Fitting a minibinder to a virion structural protein

The site on this virion structural protein poses a problem of mixed chemistry. It presents a strand edge, a loop bearing both oily and acidic side chains, and a helical patch rich in aromatic rings. A partner must cover nonpolar surface while accommodating polar groups that would otherwise be satisfied by water.

The target sequence is: MTIPQTALDQWLVDKGIRSAYEVNSGDCENFAMDHQEYIPGSEIIGTDNMLGWDTDYPGHIWLFDGSKHYDSEALEGVVDYLDLPIFKRYINRSSTNDAGNVSL

The starting binder, 79 residues long, is: SEEELKEILEEIGEILKKLIIRRARKKGKIVKKIDAVIHKKNDLYAADVTVRYEDNSRRRFVVIFKLSEEEIKEKAKEV

Predicted structure:
Amino acid sequence: MTIPQTALDQWLVDKGIRSAYEVNSGDCENFAMDHQEYIPGSEIIGTDNMLGWDTDYPGHIWLFDGSKHYDSEALEGVVDYLDLPIFKRYINRSSTNDAGNVSL
Amino acid sequence: SEEELKEILEEIGEILKKLIIRRARKKGKIVKKIDAVIHKKNDLYAADVTVRYEDNSRRRFVVIFKLSEEEIKEKAKEV
Repeated sequence: MTIPQTALDQWLVDKGIRSAYEVNSGDCENFAMDHQEYIPGSEIIGTDNMLGWDTDYPGHIWLFDGSKHYDSEALEGVVDYLDLPIFKRYINRSSTNDAGNVSL
Repeated sequence: SEEELKEILEEIGEILKKLIIRRARKKGKIVKKIDAVIHKKNDLYAADVTVRYEDNSRRRFVVIFKLSEEEIKEKAKEV
């Protein structure tokens, strides 16, 4: 399943939002609600800052269909929600990804 | 090491359980079941949590943070 690029493009025009990136600066919940119809049976999922340990991580809301996670920057979905671009930008790029998971 | 990572992920899980139950009790709710899948990717720890309450309501959310193992152990002492 995917969210159509044409649907995102029209939605951006309708909302006056300049890019998929800008959606995730305050409109991610609206995006998820308005595009849920393209991913039948999906649920809206989001972050919860219940720990209060790291206040720099982005709050985010997106769609999950049981297998993949979707937002405005991942229309074809990603298997691991940590691969959503908003969270990848939060991750320190200078760290090699393999080590924590591979040494695991 | 894989063993060290497993230990820290289990510790995160125990902290989350305590905090979820505590938060529910403040709202007058009784937790029936907690399911969590916890992993690390790069510098991020993440938990995909589903909580079911005695009234049969359900809440699902993700907790994400970027802390060292030492910082997590220090935080665990505060719980």

The binder has two helices and three strands, and its third strand pairs with the target backbone at Gly46 and Asp48. All structures and binding effects described here are inferred by computation, not observed in experiments. Each design mutates the working design, the best binder so far, and is compared with it.

The first design, Leu16Lys, replaces a leucine in the binder's first helix that rests against target Met50 and Leu51. It is predicted to bind much more weakly, and no reliable pose emerges. Burying a charge against two nonpolar side chains is the likely penalty.

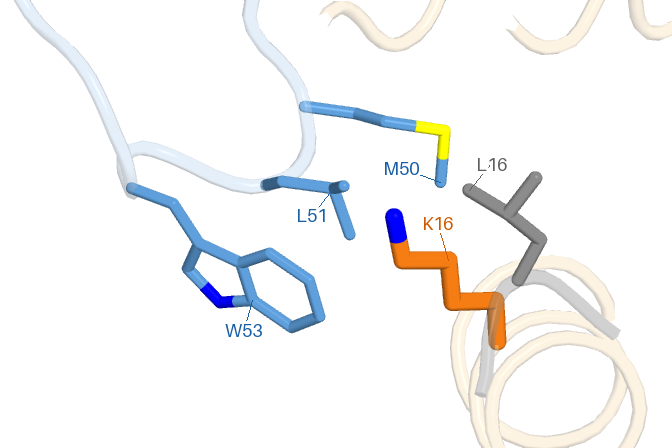
Leu16Lys, overlaid on the earlier pose near target Met50, Leu51 and Trp53, with the old side chain gray, the new one orange and the target's residues blue. These views use one predicted model apiece and draw its polar contacts as dashes; only those that persist from model to model count as bonds in the text.

Ala47Glu alters a second-strand residue that only grazes target Tyr81. The mutation is predicted to destabilize the complex. Glutamate finds no lasting partner, while binder Ile15 and Phe65 lose contact with target Trp53, so the larger, charged side chain may disturb packing indirectly.

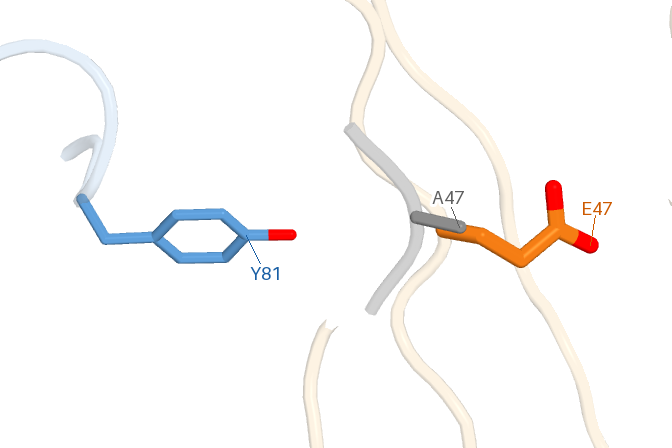
Ala47Glu beside target Tyr81.

In the third strand, Arg60Phe removes an arginine that forms a salt bridge with target Glu43 and lies against target Ile45 and Phe64. This design is predicted to bind more tightly and becomes the working design. Phenylalanine retains only the Ile45 contact, and binder Asp48 gains a hydrogen bond to target Tyr81. Covering the isoleucine with a ring may be worth more than the ion pair.

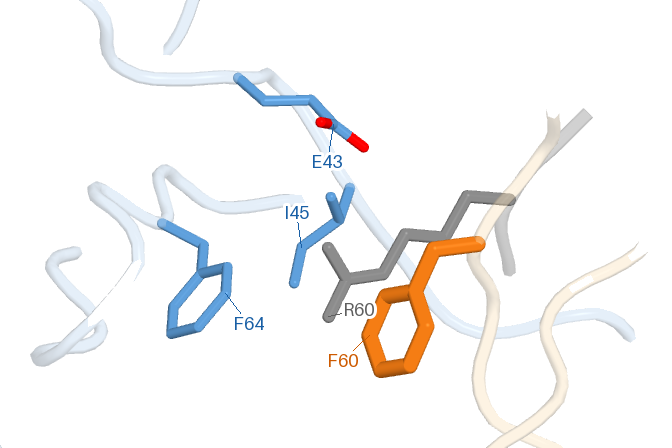
Arg60Phe with target Glu43, Ile45 and Phe64.

Asn42Tyr/Leu44Val combines a loop position that has no stable target contact with a second-strand position touching target Leu82, Tyr90 and Ile91. The pair is predicted to stabilize the complex and is carried forward. Tyrosine reaches target Ile91 and Arg93, hydrogen bonding to the latter, while valine keeps Tyr90 and Ile91. Binder Leu9 and Ile38 also pick up contacts with the target's C-terminal tail. The added surface plausibly helps, though neither mutation is tested alone.

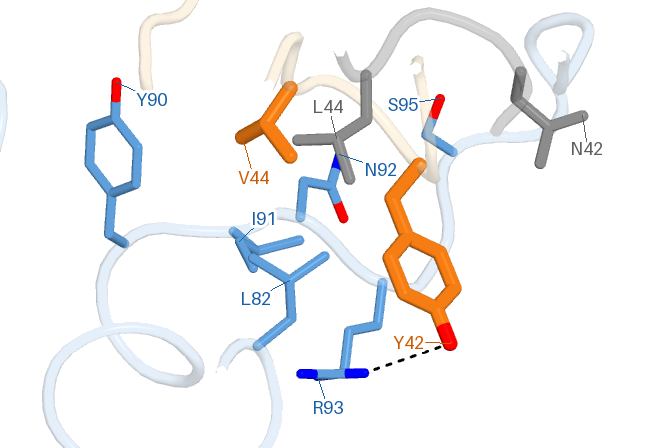
Asn42Tyr/Leu44Val among target Leu82, Tyr90, Ile91 and Arg93.

Tyr42Lys/Asp48Pro changes that tyrosine along with the second-strand aspartate that hydrogen bonds to target Tyr81. Weaker binding is predicted. Lysine keeps target Ile91 and bonds to Asn92 but gives up Arg93, and proline touches Tyr81 without the hydrogen bond. Proline also lacks the amide hydrogen used in strand pairing, so either mutation could be responsible.

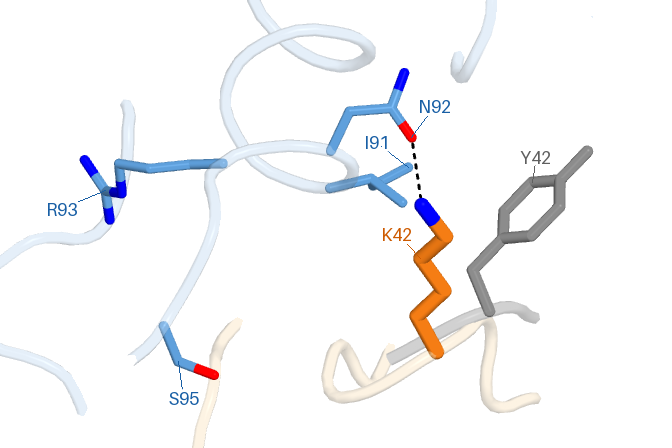
Tyr42Lys near target Ile91, Asn92 and Arg93.

Ile38Val/Phe61Ala shrinks two strand residues. Binder Ile38 pairs with the backbone of target Val102 and touches Leu104, while binder Phe61 covers target Asp48 and Met50. The design is predicted to bind more weakly. The binder shifts, valine loses the tail, and alanine only brushes target Gly46 and Asp48. Lost packing at either site could explain the result.

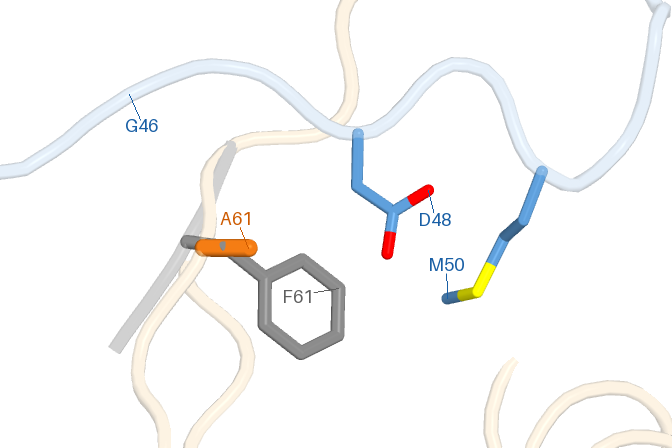
Phe61Ala with target Gly46, Asp48 and Met50.

Lys27Glu/Ala36Val involves a first-helix lysine with no persistent target contact and a first-strand alanine whose backbone bonds to target Leu104. Together the mutations are predicted to destabilize the complex. Glutamate stays unengaged and valine preserves the backbone bond, so the local contacts offer no explanation, although some tail packing is lost elsewhere.

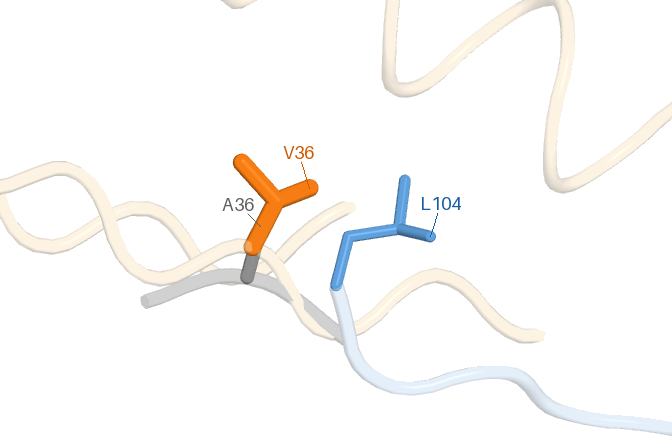
Ala36Val beside target Leu104.

Leu16Gln returns to the leucine against target Met50 and Leu51. Much weaker binding is predicted. Glutamine still touches both residues, but the pose moves and tail contacts are lost. Taken with the lysine result, this suggests that the position needs a nonpolar side chain, since even a neutral amide is poorly tolerated.

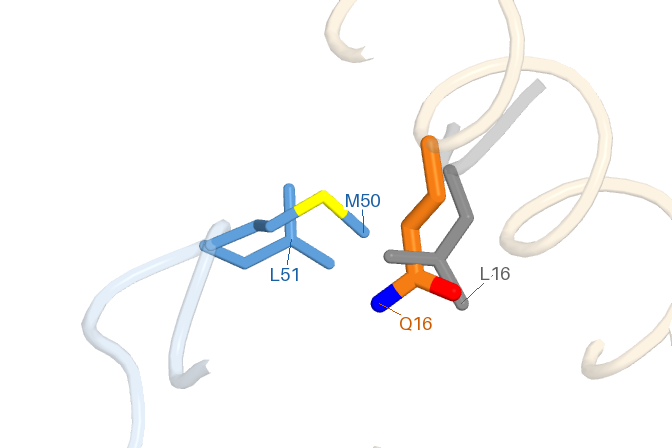
Leu16Gln against target Met50 and Leu51.

Ile20Ser/His39Arg changes a first-helix contact with target Met50 and a first-strand histidine that now bonds to target Tyr81 and touches Asn101. The result is predicted to bind more tightly and becomes the working design. Arginine forms a salt bridge with target Asp80 and lies along Leu82 and Asn101. Serine nearly lets go of Met50, which binder Leu19 now contacts. The ion pair is an attractive explanation, but the two effects cannot be separated.

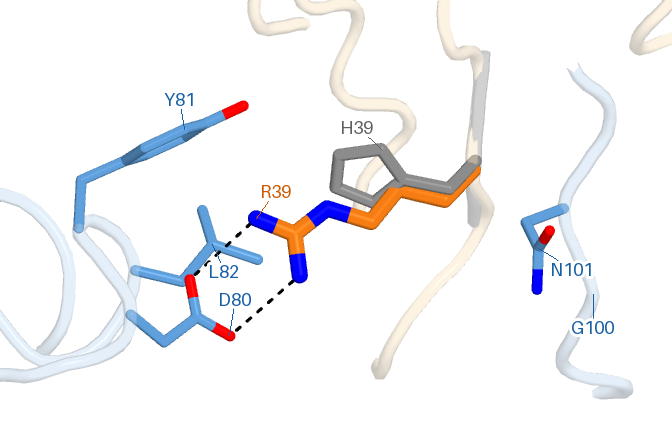
His39Arg with target Asp80, Tyr81, Leu82 and Asn101.

Glu10Gln/Ala76Arg alters one residue in each helix, the first touching target Val102 and the second skimming target Trp53. This combination is predicted to destabilize the complex. Glutamine keeps Val102, arginine finds no regular partner, and binder Ile72 loses Trp53. Poorer packing around the tryptophan may contribute.

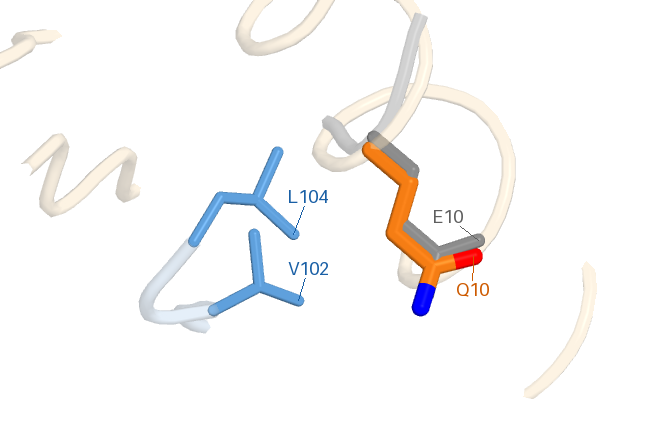
Glu10Gln near target Val102 and Leu104.

In Leu9Ile/Val44Met, the first-helix leucine lies across target Gly100, Asn101 and Val102, and the valine at this stage touches target Leu82, Tyr90 and Ile91. The design is predicted to bind more weakly. Methionine keeps all three neighbors, whereas isoleucine loses the tail. Branching close to the backbone may suit the helix less well, though methionine could share the blame.

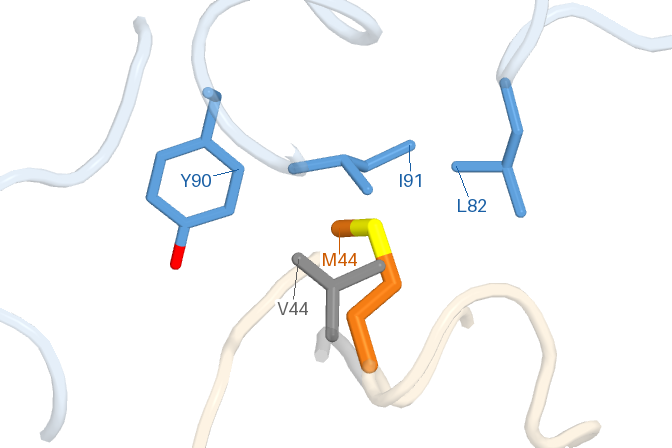
Val44Met among target Leu82, Tyr90 and Ile91.

Leu5Ala trims a first-helix side chain resting on target Asp98 and Ala99. Predicted binding is essentially unchanged, and the working design stays as it is. Alanine hardly reaches Ala99, and binder Leu9 and Glu10 lose tail contacts, but binder Val37 and Lys40 gain others. The tail seems able to settle in more than one way.

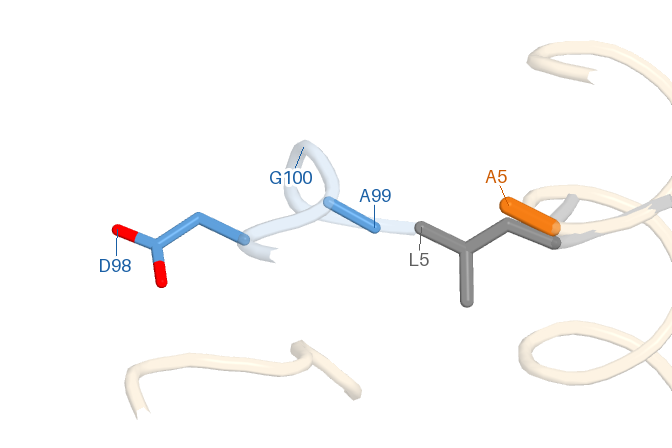
Leu5Ala near target Asp98, Ala99 and Gly100.

Phe60Leu/Phe61Leu replaces two adjacent rings in the third strand, one on target Ile45 and the other on target Asp48 and Met50. The pair is predicted to destabilize the complex severely. Leu60 touches target Ile45 and Phe64, while Leu61 keeps only Met50. Since both remain nonpolar, the size or flat shape of at least one ring probably matters.

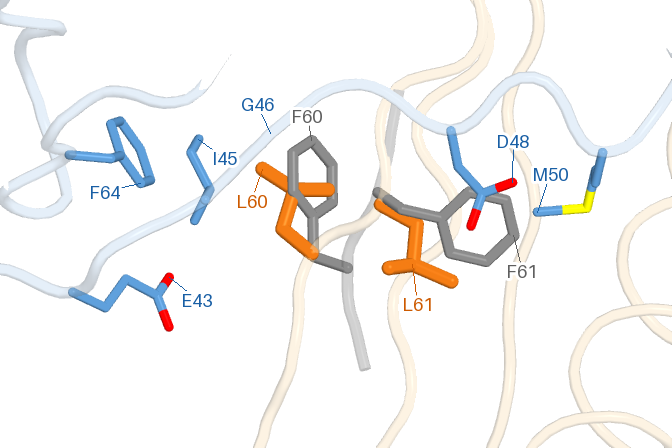
Phe60Leu/Phe61Leu with target Ile45, Asp48, Met50 and Phe64.

Lys41Val exchanges a first-strand lysine that forms a salt bridge with target Asp80 and touches Leu82. The complex is predicted to be about as stable as before, and the mutation is not kept. Valine retains Leu82 without the salt bridge, which may be dispensable because binder Arg39 also pairs with Asp80.

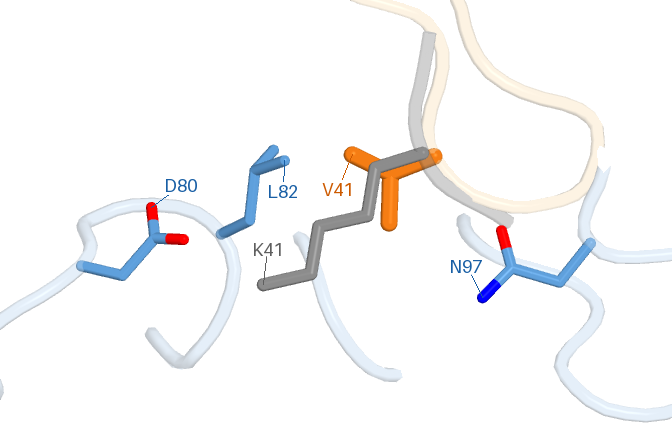
Lys41Val with target Asp80, Leu82 and Asn97.

Glu14Asn/Lys66Arg changes a first-helix contact with target Leu104 and a loop residue that hydrogen bonds with target Asp54 and Tyr90. Little change in binding is predicted, so the working design stands. Asparagine largely withdraws from Leu104, but arginine maintains bonds to both partners. These bonds involve backbone atoms, which may explain the tolerance.

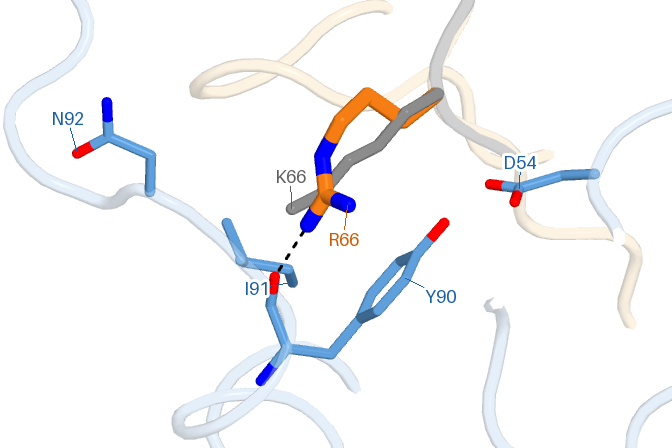
Lys66Arg near target Asp54 and Tyr90.

Arg23Ser/Lys75Asp removes two positive charges, a first-helix arginine paired with target Asp48 and a second-helix lysine lying against target Trp53. The design is predicted to bind far more weakly. Neither replacement holds a target contact, and the pose shifts. The lost salt bridge, the lost cover for the tryptophan and an added negative charge facing an acidic loop could each contribute.

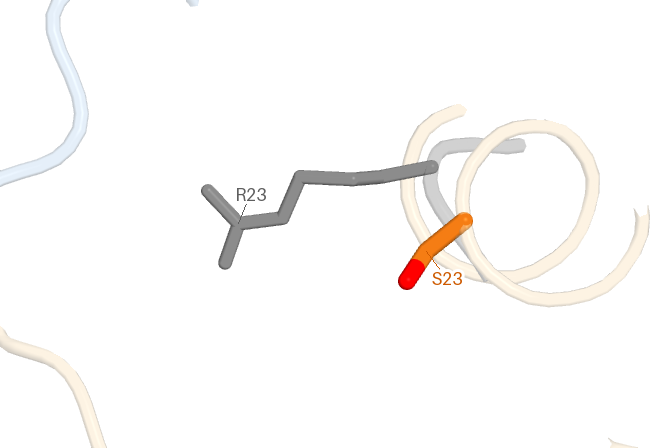
Arg23Ser, with the earlier binder overlaid on the new pose and no target residue near enough to be drawn.

The best design overall carries Ile20Ser/His39Arg/Asn42Tyr/Leu44Val/Arg60Phe. It is predicted to bind much more tightly than the starting binder, and its interface is modelled with confidence.

Its sequence is: SEEELKEILEEIGEILKKLSIRRARKKGKIVKKIDAVIRKKYDVYAADVTVRYEDNSRRFFVVIFKLSEEEIKEKAKEV

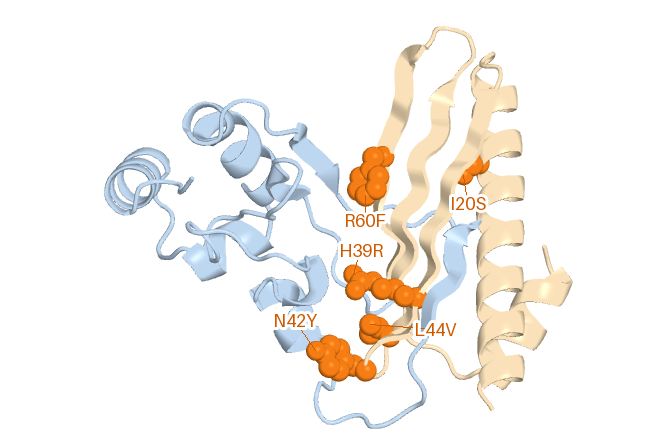
The final complex, with the target pale blue, the binder pale orange and the side chains that differ from the start shown as orange spheres.

For this target, the predictions favor a binder strand paired through Val62 with target Gly46 and Asp48, and surrounded by nonpolar packing. The clearest single-mutation evidence supports leucine at binder position 16, against target Leu51, and phenylalanine at 60, over target Ile45. Binder Phe61 covers target Met50, while binder Ile15, Phe65, Leu67, Ile72 and Lys75 surround target Trp53.

Paired mutations give less certain support to an aromatic hydrogen-bonding residue at binder position 42, a compact nonpolar one at 44, and arginines at 23 and 39 facing target Asp48 and Asp80. Binder Leu9 and Ile38 hold the target's tail, although its contacts vary. Positions 5, 14, 41 and 66 tolerate the substitutions tried.

The predictions disfavor polar side chains at binder position 16, glutamate at 47, replacing both phenylalanines at 60 and 61 with leucine, and removing the positive charges at 23 and 75 together. Salt bridges are best judged individually, since those at 41 and 60 can be surrendered with no predicted loss of binding.